# Mutating a minibinder against a Blastopirellula protein

The target is a carboxypeptidase regulatory-like domain-containing protein from Blastopirellula.

Target sequence: MYALAGCSQGQAFKSSVVGKVTLDDQPVPQGSIVLIDQAGKLATSALEPDGGYSLRCSPGSYHIAIAPPPPPDPFAPKSSETKVNVVKIPSKYRDVGTSGLTIDVKEGENTFDVQLAPSPQRK

Starting binder sequence: SVDDLPEEFKEKTEEIIRATRSSRKIAEIIRLLADGKYHYQKDPKNRFRILILYAKRMRDLLRRLGEYDGAELMDKFYRKLKRIQAQ

Predicted starting complex, target first:
């Protein structure tokens, strides 16, 4: 009558986070958004051409970093992607220790838009 | 099963991060994991080869960072993947 079951298998991710990453009001069209909590758990999403992202994770507090565009496809010759330059992410946002970006993720759906401050090119 | 291997790579990387005291080292480890996940998701035809490649790259990065316990953990995972590849 009583069955020993692996019930924890059904609880994959209780939260989702969707949003957009911008710099100086322009979408960040390549790269990744990376969330890391205090225990070192990671959630990541590639950025879409409009700067959009969508990821699933556990509820909790996360630090955020924006990883730059990935290197070229490791299995193909490089082709010039000249049309897809050049949103230069300030280096502070590439390191969770310096980014200053955090999110509190609640159970269920969360929307979080990341607006990065540009390098001091503003007057 | 083979379908669990990407999660195993992530979990070992998280274990290594928990043992690492340098935010700069952590940032490099996170970047390499993110690169691997991006290519893994965007190139389903080569997923196993991508996983092998990034397990090796993570081991080599950890050796360069002086994180030798983490490098050994990742080397064991890499060797497991190579054994599966040889079947």
């Amino acid at each position: 009558m009583y069955a020993l079951a692996g019930c924890s298998q059904g609880q994959a991710f209780k939260s989702s986070v969707v949003g957009k990453v911008t710099l100086d009001d322009q979408p960040v069209p390549q790269g990744s958004i990376v969330l890391i909590d205090q225990a070192g758990k990671l959630a990541t999403s590639a950025l879409e051409p409009d700067g959009g992202y969508s990821l699933r994770c556990s509820p909790g507090s996360y630090h955020i970093a924006i990883a730059p565009p990935p290197p070229p496809d490791p299995f193909a010759p490089k082709s010039s992607e000249t049309k897809v330059n050049v949103v230069k992410i300030p280096s502070k946002y590439r390191d969770v220790g310096t980014s200053g970006l955090t999110i509190d993720v609640k159970e269920g759906e969360n929307t979080f838009d990341v607006q990065l401050a540009p390098s001091p090119q503003r007057k | 099963s083979v379908d669990d291997l990407p999660e195993e790579f992530k979990e070992k990387t998280e274990e290594i991060i928990r043992a690492t005291r340098s935010s700069r080292k952590i940032a490099e480890i996170i970047r390499l994991l993110a690169d691997g996940k991006y290519h893994y998701q965007k190139d389903p035809k080569n997923r196993f080869r991508i996983l092998i490649l990034y397990a090796k790259r993570m081991r080599d990065l950890l050796r360069r960072l002086g994180e030798y316990d983490g490098a050994e953990l990742m080397d064991k995972f890499y060797r497991k993947l190579k054994r599966i590849q040889a079947q």

All structures and outcomes here come from computation, and none has been measured in an experiment.

## The target's loops

Q: The starting design is the first baseline. Its Y38, on helix 2, rests against target P70, while its K42 has no steady contact. What do Y38E and K42L do together?

A: The mutant is expected to be a weaker binder. It cannot be placed reliably on the target, so its contacts are unknown. An aromatic ring may suit proline's nonpolar ring better than a charged glutamate does, but either mutation could be responsible.

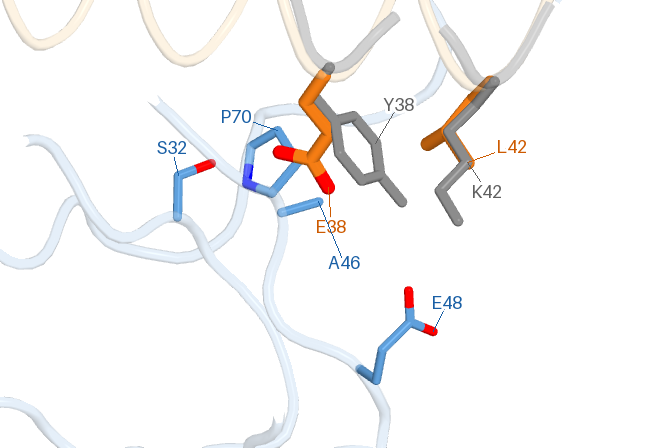
Y38E and K42L are laid onto the baseline pose near target S32, A46, E48 and P70, with old side chains gray, new ones orange and target residues blue. The close-ups each come from a single predicted structure, whose polar contacts are dashed; the discussion ignores those that don't recur across predictions.

Q: Binder R18, on helix 1, touches target A39. What if R18M is combined with Y38M, which replaces the ring beside target P70?

A: This pair comes out behind in the prediction, with no dependable bound structure. Both mutants lacking binder Y38 fall behind, which hints that the ring matters, though each carries a second mutation.

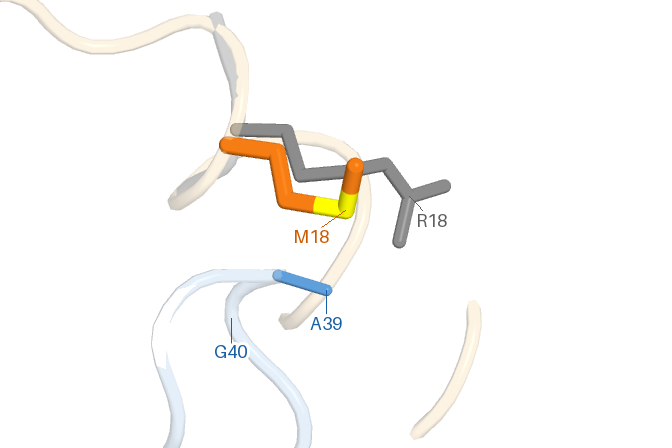
R18M is laid onto the baseline pose beside target A39 and G40.

Q: Binder H39 hydrogen-bonds to the backbone of target P71 and lies against target P72, D73 and P74. How does H39N fare?

A: The mutation is predicted to be harmful, and the binder's position becomes uncertain. Asparagine can still form hydrogen bonds, but this baseline may depend on the broader surface that histidine offers the loop.

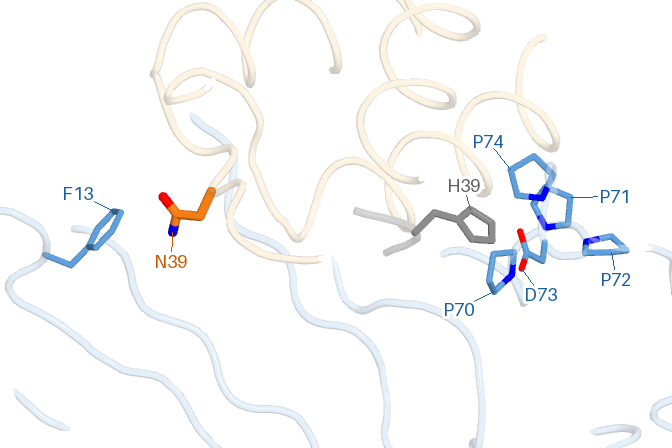
H39N is laid onto the baseline pose near target F13 and the stretch from P70 to P74.

Q: Binder R24, on helix 2, only grazes target D95. What happens with R24Y?

A: Weaker binding is predicted, and no clear bound arrangement emerges. Opposite charges attract without close contact, so the arginine may contribute more near target D95 than its light touch suggests.

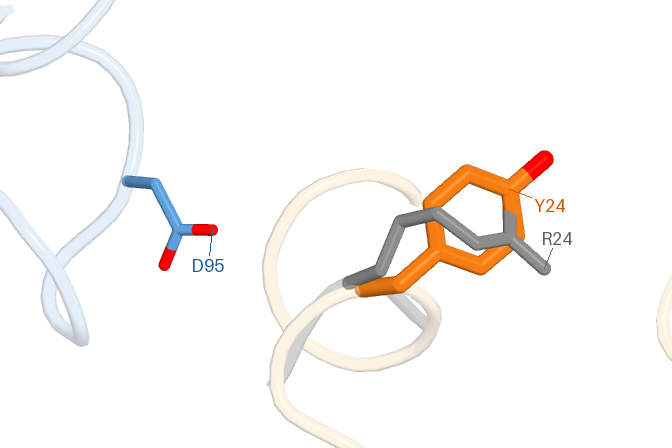
R24Y is laid onto the baseline pose beside target D95.

Q: Binder S23 brushes target D95, and binder A34 just reaches target S32 and V34. What is the effect of S23N with A34N?

A: The mutant comes out behind in the prediction, so the starting design remains the baseline. There is no trustworthy complex to inspect. Asparagine is larger than either old residue and may crowd one of these sites.

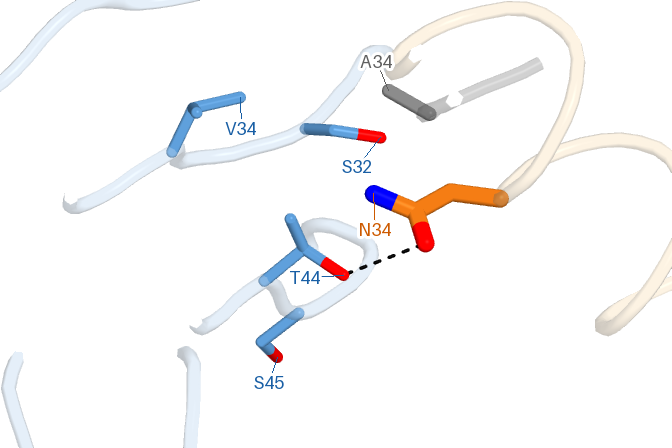
A34N is shown with target S32, V34, T44 and S45.

## Around target A46 and F75

Q: On helix 2, binder I26 lightly touches target I36, and binder Q41 has no lasting contact. What follows from I26K and Q41E?

A: The mutant is expected to be a much stronger binder and becomes the baseline. Binder E41 hydrogen-bonds to the backbone of target A46, while binder K26 finds no steady partner. Elsewhere, binder E14 gains a salt bridge with target K41, binder K10 comes near that same positive charge, and binder I30 loses contact with target V34. A carboxylate is a good acceptor for a backbone NH, so the new glutamate may anchor helix 2, though the two mutations share the credit.

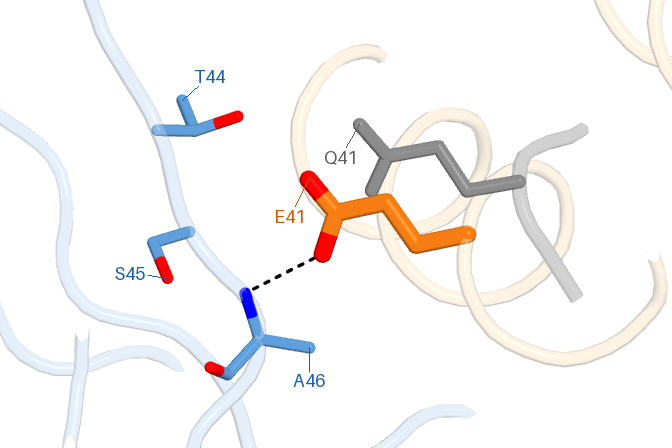
Q41E is shown with target T44, S45 and A46.

Q: Binder N46, in the loop after helix 2, sits against target F75. What does N46K do?

A: It is predicted to be very harmful. The lysine makes no steady contact and the binder shifts. Binder K37 loses its hydrogen bond to the backbone of target T44, and binder Y40 replaces Y38 against target A46. The compact, neutral asparagine may help seat the loop, with consequences along helix 2.

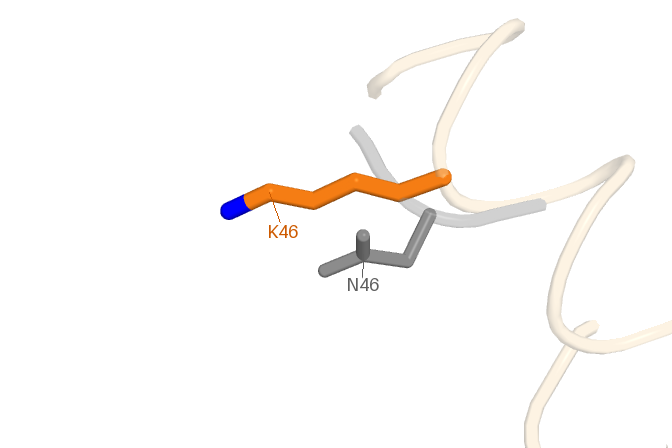
N46K is shown with the old binder laid onto the new pose and no target residue near enough to draw.

## The target's chain from G40 to A46

Q: Binder E14 touches target G40, K41 and L42, forming a salt bridge with that lysine and a hydrogen bond to the leucine's backbone. Binder R31 leans on target P68. How do E14L and R31K fare?

A: They come out far behind in the prediction. Binder K31 still meets target P68, but binder L14 keeps only a nonpolar contact with target L42. Binder K10 also loses its hydrogen bond to that residue's backbone. The missing polar contacts are the likely cause, although R31K may contribute.

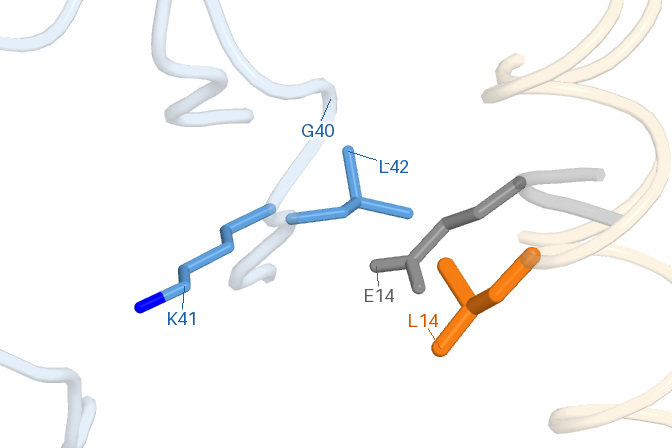
E14L is shown with target G40, K41 and L42.

Q: What if E14V alone replaces the binder glutamate that engages target G40, K41 and L42?

A: Much weaker binding is expected, and the mutant has no well-defined place on the target. This isolates binder position 14. Valine's side chain can form neither the salt bridge nor the hydrogen bond, which probably explains the loss.

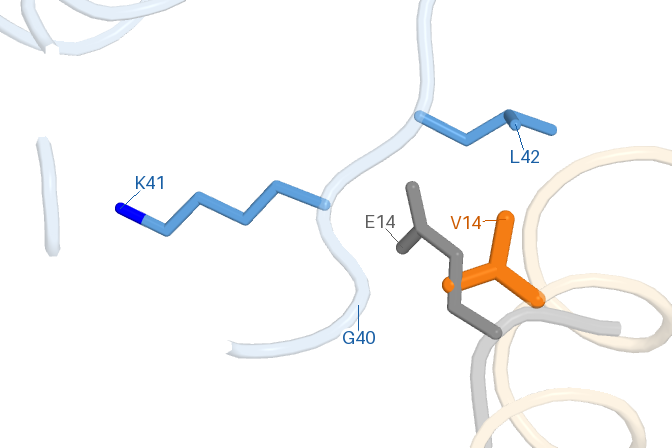
E14V is shown beside target G40, K41 and L42.

Q: Binder E41 hydrogen-bonds to the backbone of target A46. What is the result of E41I?

A: The mutation is predicted to be very harmful, leaving no reliable picture of the complex. Isoleucine's side chain cannot accept a hydrogen bond, so the result fits the idea that this glutamate is an anchor.

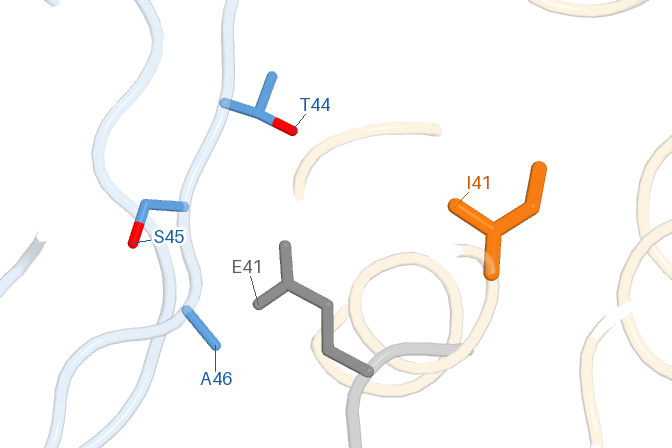
E41I is laid onto the baseline pose near target T44, S45 and A46.

Q: E41Y gives the same binder position, facing target A46, a ring with a hydroxyl group. How does it compare with the baseline?

A: It comes out far behind in the prediction, and its placement is unresolved. Tyrosine can hydrogen-bond, but it is uncharged, and its bulky ring probably cannot put the hydroxyl where the carboxylate sits.

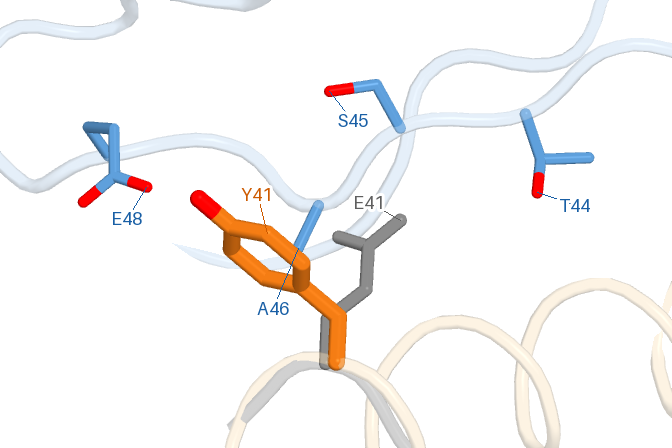
E41Y is laid onto the baseline pose near target T44, S45, A46 and E48.

Q: Binder E14 bonds to target K41 and L42, and binder L33 also touches target L42. What do E14D and L33S do?

A: This mutant is expected to be a much weaker binder, and its contacts cannot be assigned with confidence. Aspartate keeps the charge but may be too short to reach, while serine takes nonpolar surface away from target L42. Either or both could matter.

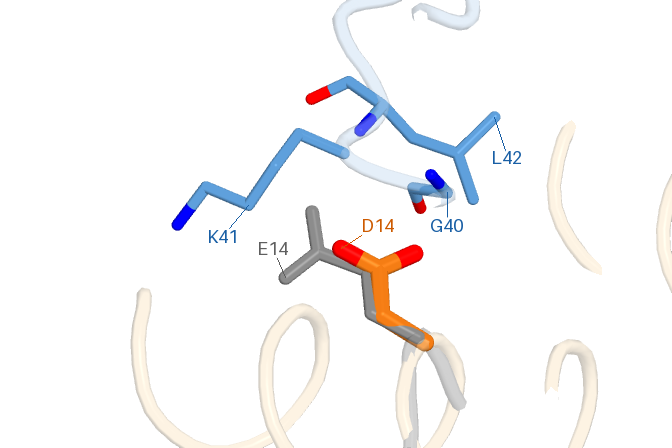
E14D is laid onto the baseline pose beside target G40, K41 and L42.

## The proline-rich loop, helix 1 and the L42 patch

Q: In the baseline carrying I26K and Q41E, binder H39 touches target P70, P72 and P74 and hydrogen-bonds to the backbone of target P71. What does H39N do here?

A: It comes out ahead in the prediction and joins the baseline. Binder N39 keeps the hydrogen bond and now lies against target D73. Binder D43 also gains contact with target D73, and binder Y38 with target P69, while binder R18 replaces K10 as the like charge near target K41. The same mutation is predicted to be harmful in the starting design. Perhaps a binder held better elsewhere can spare the histidine ring and settle closer to the loop.

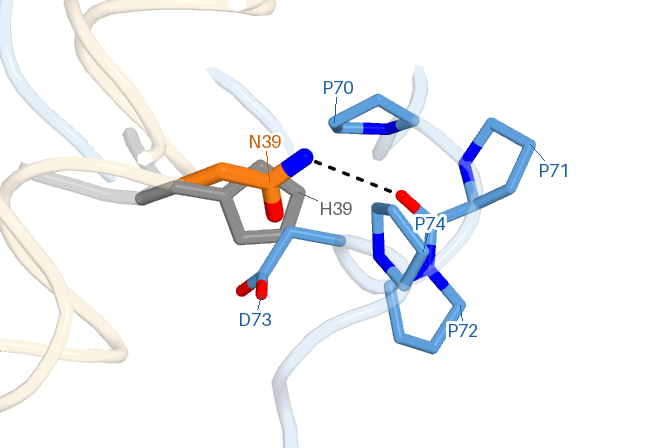
H39N is shown with target P70, P71, P72, D73 and P74.

Q: Binder P6, early in helix 1, has no steady contact with the target. What happens with P6A?

A: The mutation is predicted to be harmless but no help, and it is not kept. Alanine has no regular partner either. Binder E14 picks up target G40 and binder I17 picks up target I36, while binder I30 loses target L42. Position 6 probably matters little because it lies outside the main contact surface.

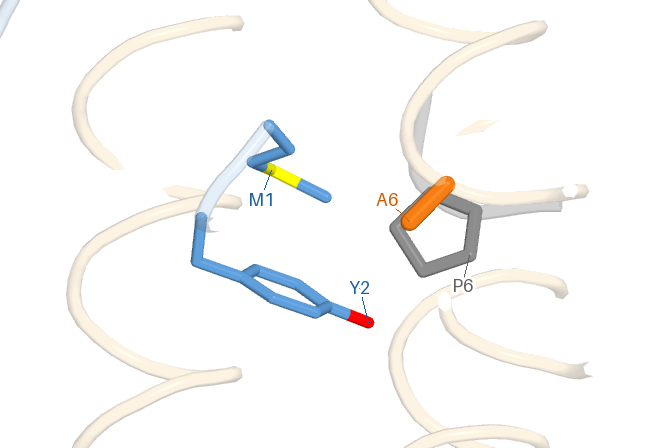
P6A is shown with target M1 and Y2.

Q: Binder L33, on helix 2, rests against target L42. How does L33Y fare?

A: The mutant is expected to be a stronger binder and becomes the baseline. Binder Y33 keeps the contact with target L42 and extends to target T44, so its larger ring probably covers more of the strand. Binder E14 and I17 gain contacts with target G40 and I36 respectively, but these also appear with P6A and are unlikely to explain the gain alone.

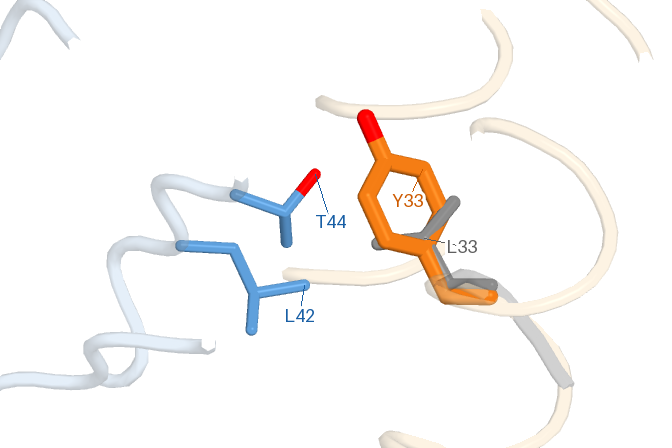
L33Y is shown with target L42 and T44.

Q: Binder E14 still bonds to target K41 and L42, while binder D43 touches the like-charged target D73. What is the effect of E14I with D43R?

A: The pair is predicted to be very harmful and is not kept. Binder R43 meets target A76 and forms no salt bridge with target D73. Binder I14 touches target G40 and L42 without glutamate's polar bonds. Binder R18 gains a hydrogen bond to the backbone of target A39, but binder K10, I17 and I30 no longer press against target L42. Given the other mutants at position 14, E14I is the likelier cause, and the effect of D43R alone is unknown.

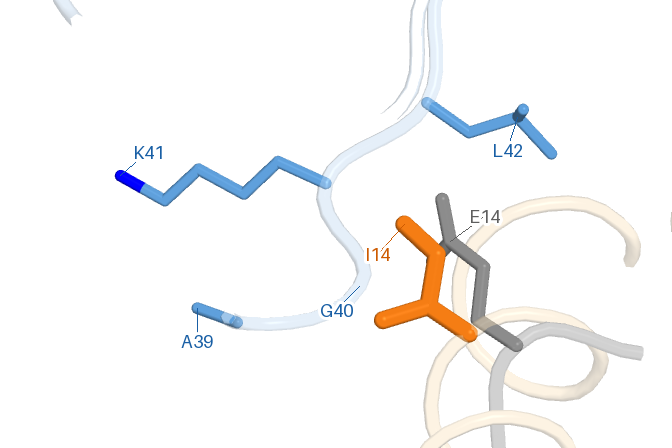
E14I is shown with target A39, G40, K41 and L42.

## The whole interface

The best design carries I26K, L33Y, H39N and Q41E. It is expected to be a much stronger binder than the start, and its interface is predicted with confidence.

Final binder sequence: SVDDLPEEFKEKTEEIIRATRSSRKKAEIIRLYADGKYNYEKDPKNRFRILILYAKRMRDLLRRLGEYDGAELMDKFYRKLKRIQAQ

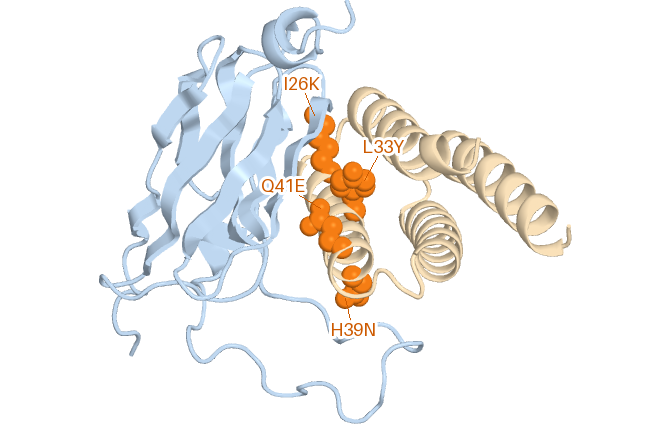
The whole final complex is shown with the target pale blue, the binder pale orange and the side chains that differ from the start as orange spheres.

The predictions favor a binder that hydrogen-bonds to the target's backbone. Binder K10 and E14 do this at target L42, and binder K37 at target T44. Glutamate is preferred at binder position 14, where it also pairs with target K41. It is preferred over isoleucine and tyrosine at binder position 41 too, although its bond to target A46 is not among the final design's steady contacts.

They also favor nonpolar cover for the strands, with binder I17 and I30 over target I36 and L42, and tyrosine at binder position 33 spanning target L42 and T44. Along the proline-rich loop, the ring of binder Y38 meets target P69 and P70, and binder N46, R49, I50 and L53 surround target F75. Binder position 39 supplies a hydrogen bond to target P71, with asparagine favored over histidine only once I26K and Q41E are present.

On the binder, the predictions argue against nonpolar residues at 14, bulky uncharged ones at 41, lysine at 46 and tyrosine at 24. Replacing Y38 or shortening E14 or the residue at 33 also looks unfavorable, though that evidence comes only from paired mutations.